Designing a minibinder against a Triticum terpene synthase N-terminal domain-containing protein

Target sequence: MKTRRDKLKKDVLLLFKTCTNNLDRMTLVDVVQRLGIEHLFEEQTATALTDIHRSEFNSSNLHDVSLRFRLLREHGLWVSPGIHIHI

Starting binder: NSSKEKRIKKIIKIVLIAASLRIEEVIEEIEEKKEEGGEEEAEEALEILKKARDILDDPLKALN

Modelled complex:
């Protein structure tokens, strides 16, 4: 059983390395949080969200914008509510 | 496969891997507590979780 857990943990670590676009990375972080395993990947999550926070974000997709805002807010990375964003 | 279909498959794979890992973690935690003073309730929970693990394994392998 420890071998299966270790393999699955390595699989998630690989997902963090291979999910290079911001939407995939946000999806990965969201799933990891919602399924209750963030405590195993705190460093990877913090790094991904810091990079996403620093990145220029150009999306007209409301789902993606809302997901980014929620994830960053939940980790203490402030994002403007978009008072000056035109849709 | 369309671009949307590939995206959906990727999301499903992420969910299956993460869920499988969480199930393994909970199984280990319950087994550890059972050894410290096991309960009949712990055995019922382990049976359910091990069935869930087996159910998830087939689609996870199919997506690799």
């Amino acid at each position: 059983m420890k071998t299966r857990r270790d393999k699955l943990k390595k699989d998630v670590l690989l997902l963090f390395k291979t999910c290079t676009n911001n939407l995939d990375r946000m999806t990965l972080v969201d799933v990891v949080q919602r399924l209750g395993i963030e405590h195993l990947f705190e460093e990877q999550t913090a790094t991904a969200l810091t990079d996403i926070h620093r990145s220029e974000f150009n999306s007209s997709n409301l789902h993606d914008v809302s997901l980014r805002f929620r994830l960053l807010r939940e980790h203490g990375l402030w994002v403007s509510p978009g008072i000056h964003i035109h849709i | 496969n369309s671009s949307k279909e590939k995206r959906i498959k990727k999301i499903i794979k992420i969910v299956l891997i993460a869920a499988s890992l969480r199930i393994e973690e909970v199984i280990e935690e319950i087994e550890e507590k059972k050894e410290e003073g096991g309960e009949e309730e712990a055995e019922e929970a382990l049976e359910i979780l091990k069935k869930a693990r087996d159910i998830l394994d087939d689609p996870l392998k199919a997506l690799n």

All structures and changes in binding described here come from prediction, and none has been measured.

Candidate 1. Problem: Binder R22 rests against target I37, and binder E28 packs and forms a salt bridge with target R5. What does R22K + E28D do? Solution: It is predicted to bind better and becomes the baseline, the best design so far. K22 keeps the I37 contact and hydrogen-bonds to the target's G36 backbone, while D28 keeps the salt bridge. Preserving both charges while adding a hydrogen bond may explain the gain.

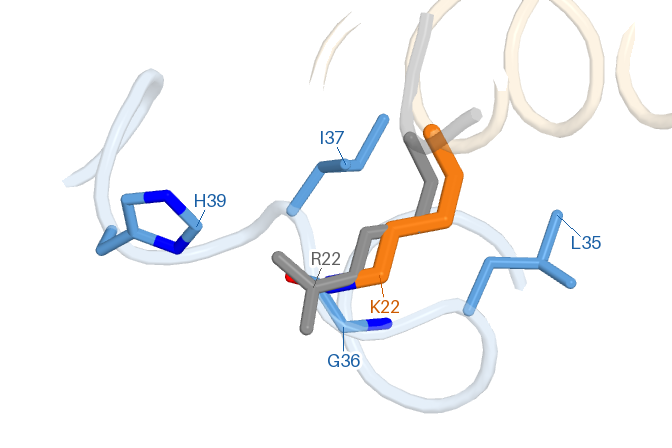
R22K beside target G36 and I37, with the old side chain gray, the new one orange and target residues blue. Throughout, dashed lines are the polar contacts of just the one model drawn; the text follows the consensus of the predictions, so the two can differ.

Candidate 2. Problem: Binder I11 grazes target T27, while binder E25 packs and pairs with target R5 and hydrogen-bonds to H39. How does I11E + E25D fare? Solution: It comes out behind in the prediction. E11 lies against T27. D25 keeps only the salt bridge, probably being too short for the other contacts.

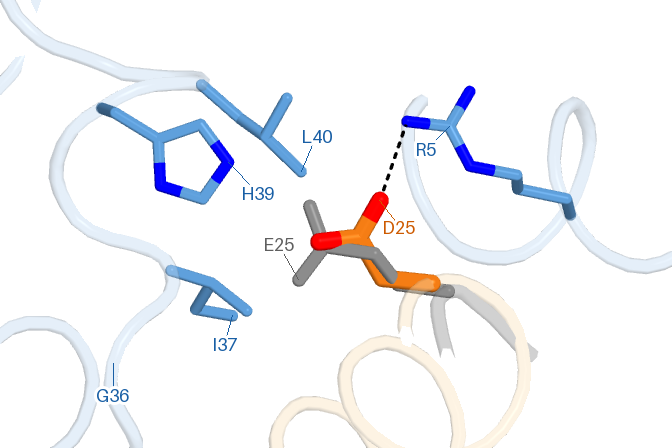
E25D near target R5 and H39.

Candidate 3. Problem: Binder A18 lightly touches target V31, L35 and I37, D28 pairs with target R5, and L60 brushes target L8. What follows from A18L + D28E + L60Q? Solution: Predicted affinity decreases sharply. L18 reaches target V12, V31, V32 and I37, E28 keeps the salt bridge, and Q60 makes no lasting contact. Binder I14, I17 and L21 each lose a contact, so leucine may be wedging the helix away.

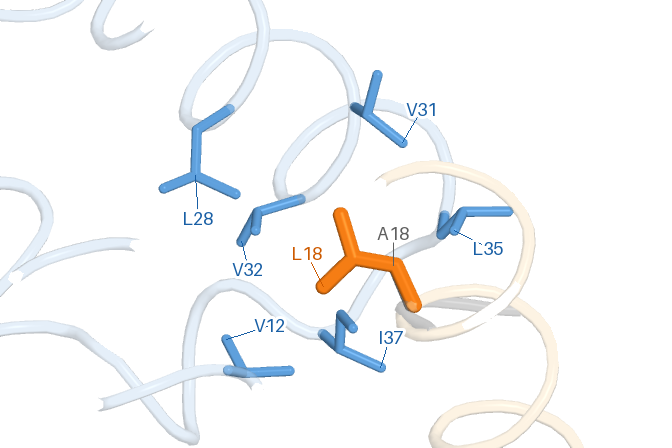
A18L among target V12, V31, V32 and I37.

Candidate 4. Problem: Binder I17 meets target D11 and L15, L21 nestles among target L8, K9, I37, L40 and F41, and K22 touches target G36 and I37. What about I17V + L21K + K22V? Solution: It is computed to be highly unfavorable, with no reliable bound arrangement. A charge in the largely hydrophobic pocket around position 21 is the likeliest cause.

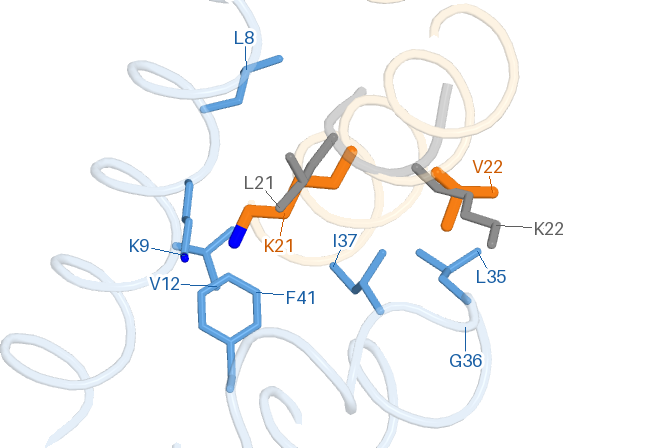
L21K and K22V overlaid on the baseline pose, near target L8, I37 and F41.

Candidate 5. Problem: Binder A19 skims target L35, and L21 fills the pocket by target L8 and I37. What is expected of A19V + L21H? Solution: It is predicted to bind much worse, and its placement is uncertain. A polar, rigid histidine probably fits the pocket poorly, though valine may contribute.

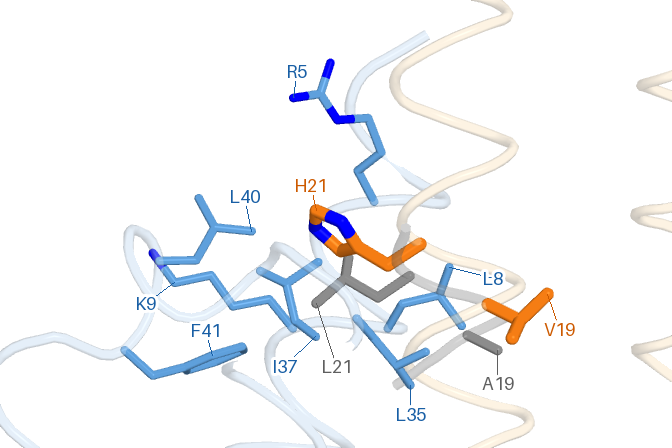
L21H and A19V near target L8, L35, I37 and F41.

Candidate 6. Problem: Binder A19 lies at the edge of target L35, and E25 engages target R5 and H39. How does A19G + E25R compare? Solution: It falls far behind in the prediction. Neither new residue holds on to the target. Arginine likely repels R5, and glycine may loosen the helix.

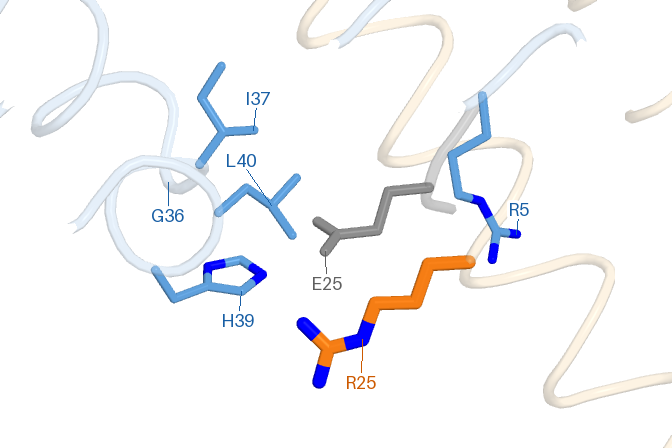
E25R near target R5 and H39.

Candidate 7. Problem: Binder L21 occupies its pocket, E24 packs on target R4 and R5 and pairs with R4, and R53 lies against R4 despite their like charges. What does L21Q + E24V + R53M do? Solution: It is predicted to be very harmful. Q21 hydrogen-bonds to the target's K9 backbone but loses F41, V24 touches target M1 and R5, and M53 stays against R4. Salt bridges from binder positions 24, 25 and 57 vanish, plausibly compounding the cost of a polar residue in the pocket.

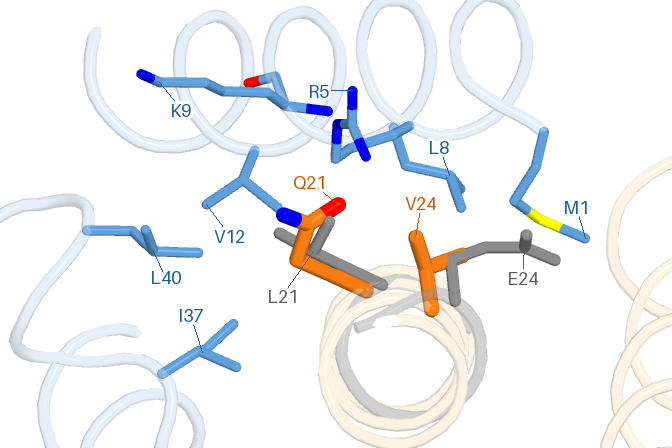
L21Q and E24V near target M1, R5, K9 and I37.

Candidate 8. Problem: Binder E25 contacts target R5 and H39, whereas V26 has no regular partner. What happens with E25I + V26L? Solution: Predicted affinity increases, making this the baseline. I25 packs against R5, L26 stays off the target, and binder I14 and I17 gain contacts. Packing along the arginine may matter more here than pairing with its charge, since aspartate and arginine both lost that packing.

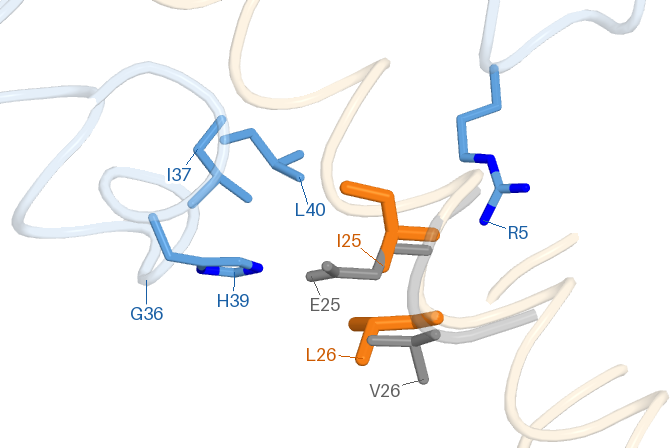
E25I near target R5, I37 and H39.

Candidate 9. Problem: Binder I14 sits against target L15, T27, L28 and V31, and R53 lies by target R4. How does I14L + R53D fare? Solution: It is predicted to bind far worse. D53 forms a salt bridge with R4, but both L14 and binder I17 lose target L15. Isoleucine's shape may matter more than the new charge pair.

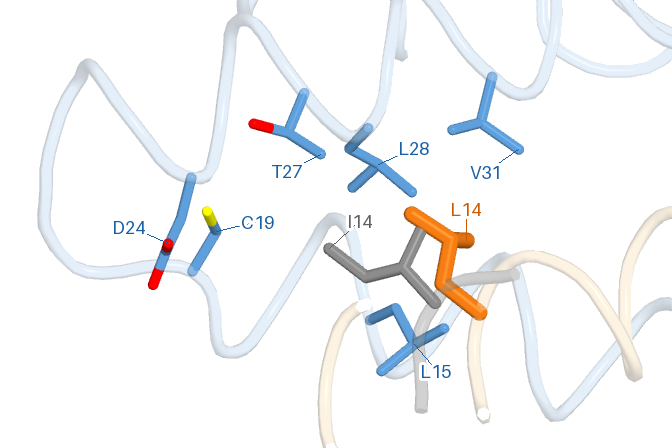
I14L among target L15, T27, L28 and V31.

Candidate 10. Problem: Binder L21 now touches target R5, L8, K9, I37 and F41, and L60 grazes L8. What follows from L21M + L60F? Solution: The pair is computed to be strongly unfavorable. M21 loses F41, F60 finds no stable partner, and binder I25 leaves R5. The pocket may need leucine's branched shape as well as its hydrophobicity.

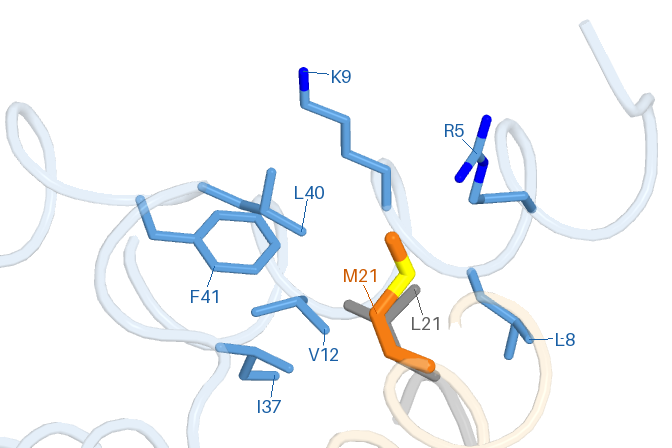
L21M near target L8, I37 and F41.

Candidate 11. Problem: Binder R7 packs on target L23, pairs with D24 and hydrogen-bonds to T27, while A18 skims target V12, V31, L35 and I37. What about R7Q + A18V? Solution: It comes out about level in the prediction, so the baseline stands. Q7 keeps only L23, and V18 settles against V31 and V32 as binder I14 and V15 lose V31. Gains and losses seem to cancel.

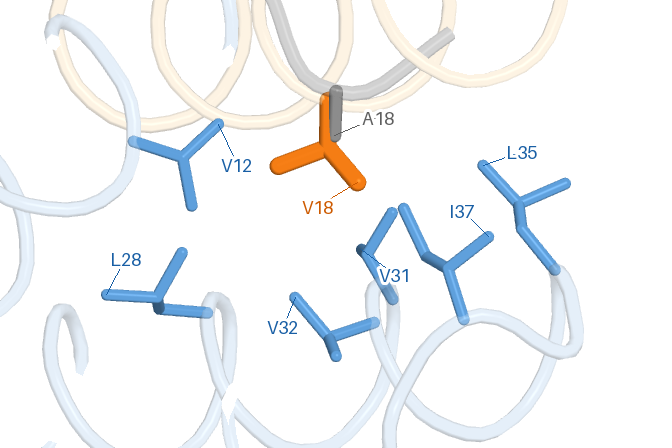
A18V near target V31 and V32.

Candidate 12. Problem: Binder E24 touches target R4 and R5 and pairs with R4, R53 adjoins R4, and L60 brushes target L8. What does E24A + R53L + L60D do? Solution: Predicted affinity decreases. A24 keeps only R5, L53 rests on R4, and D60 makes no firm contact. Losing E24's salt bridge may outweigh any relief from charge repulsion.

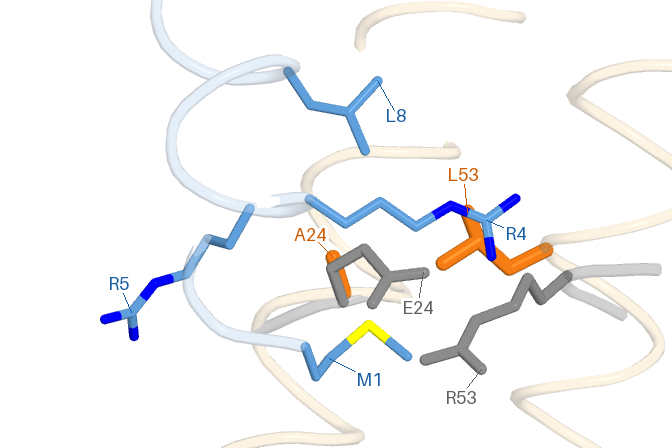
E24A and R53L near target R4 and R5.

Candidate 13. Problem: Binder I17 touches target D11, V12 and L15, A18 only skims the surface near target V31, and K34 has no partner. How does I17T + A18V + K34I compare? Solution: It is predicted to be harmless but no better, and is not kept. T17 loses V12, V18 meets target V31, V32, L35 and I37, and I34 stays clear. Valine's extra packing may offset small losses nearby.

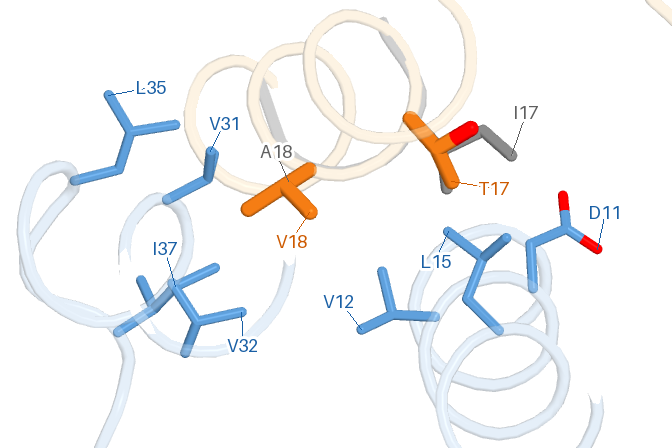
A18V and I17T near target D11, L15, V31 and V32.

Candidate 14. Problem: Binder R7 engages target L23, D24 and T27, A18 lies loosely by target V31, and P59 makes no regular contact. What is expected of R7Q + A18V + P59K? Solution: It comes out ahead in the prediction and becomes the baseline. Q7 rests on L23, and V18 on V31 and V32. Only P59K separates this from candidate 11, yet K59 has no steady target contact, so its effect is presumably indirect, perhaps through the binder's second helix.

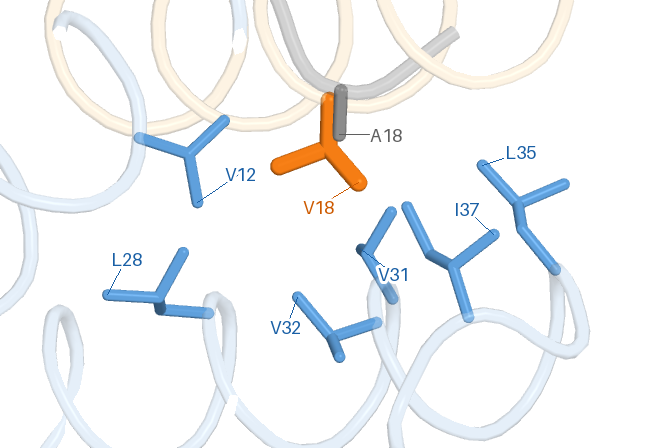
A18V near target L28, V31 and V32.

Candidate 15. Problem: Binder K4 and L16 have no target partners, and I17 lies on target D11 and L15. What happens with K4S + L16D + I17T? Solution: The set is predicted to be harmful. T17 keeps both contacts, and S4 and D16 gain none. The contacts offer little explanation, though aspartate may destabilize the helix.

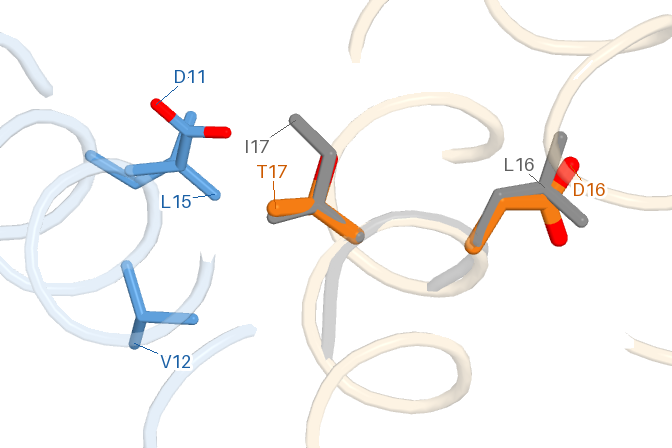
I17T and L16D near target D11, V12 and L15.

Candidate 16. Problem: Binder Q7 touches target L23, I11 touches target L23, D24 and T27, and E24 packs on target R4, R5 and L8 and pairs with R4. How does Q7N + I11K + E24W fare? Solution: Predicted affinity decreases greatly. N7 loses contact, K11 keeps only T27, and W24 meets target M1, R4 and L8 without a salt bridge. The interface probably weakens at both ends.

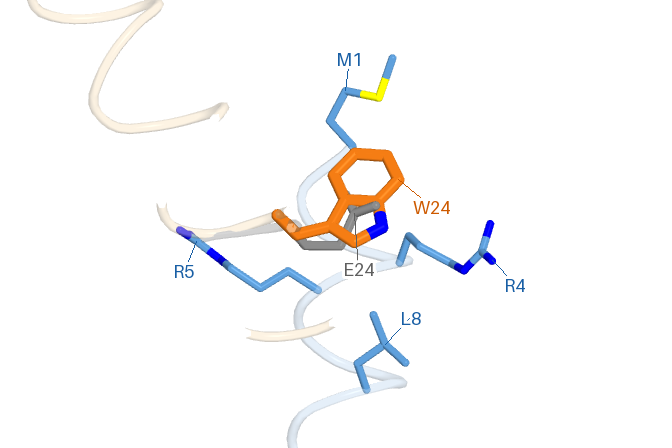
E24W near target M1, R4, R5 and L8.

Candidate 17. Problem: Binder V18 meets target V31 and V32, L21 fills the pocket by target L8, V12, I37 and F41, and I25 rests on target R5. What follows from V18M + L21D + I25L? Solution: It is predicted to bind far worse, with no dependable placement on the target. Burying aspartate's charge is the main suspect.

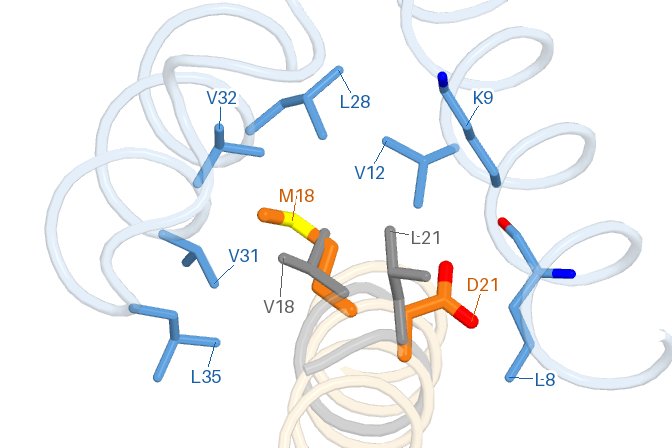
L21D and V18M overlaid on the baseline pose, near target L8, V12, V31 and V32.

Candidate 18. Problem: Binder K10 grazes target T18, C19 and D24, and I17 lies on target D11 and L15. What does K10Q + I17T do? Solution: Predicted affinity is essentially unchanged, and the baseline stands. Q10 brushes L15 and D24, and T17 keeps both partners. Threonine's similar branching probably suits this partly polar spot.

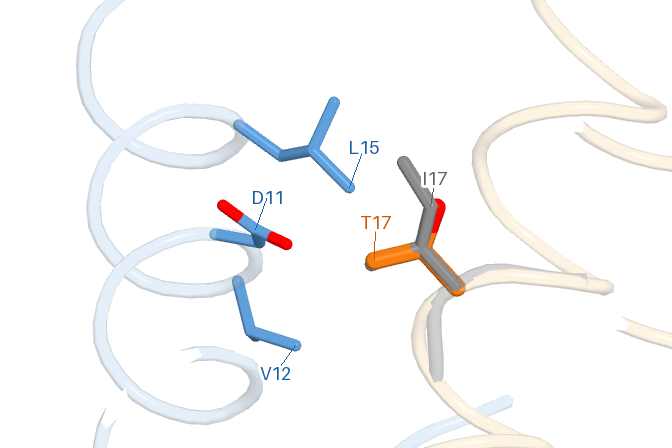
I17T near target D11, V12 and L15.

The best design is candidate 14, which carries R7Q + A18V + R22K + E25I + V26L + E28D + P59K. It has a confidently modelled interface and is predicted to bind far better than the start.

Final binder: NSSKEKQIKKIIKIVLIVASLKIEILIDEIEEKKEEGGEEEAEEALEILKKARDILDDKLKALN

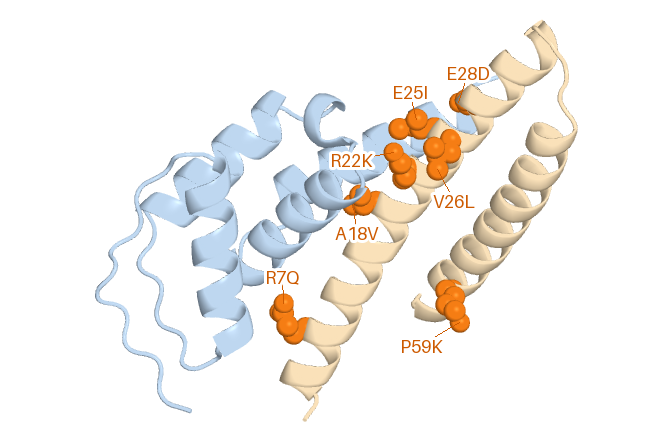
The final complex, with the target pale blue, the binder pale orange and side chains that differ from the start shown as orange spheres.

The predictions favor a binder helix with closely fitted hydrophobic side chains, although grouped changes leave individual roles partly inferred. Binder L21 appears central, sitting among target L8, V12, I37 and F41, and every candidate replacing it falls far behind. Isoleucine is favored at binder position 14, against target L15 and L28, and is retained at 11, against target L23 and T27. Position 18 suits a small residue, alanine or valine, by target V31, while 17 accepts isoleucine or threonine.

Around target R4 and R5, the predictions favor acidic binder residues at 24, 28 and 57, with isoleucine at 25 packing along R5. Lysine at 22 sits by target L35, position 7 can do without a salt bridge, and lysine at 59 seems to help indirectly. They disfavor polar or charged residues at 21, longer side chains at 18, arginine at 25, and giving up the salt bridge between binder E24 and target R4.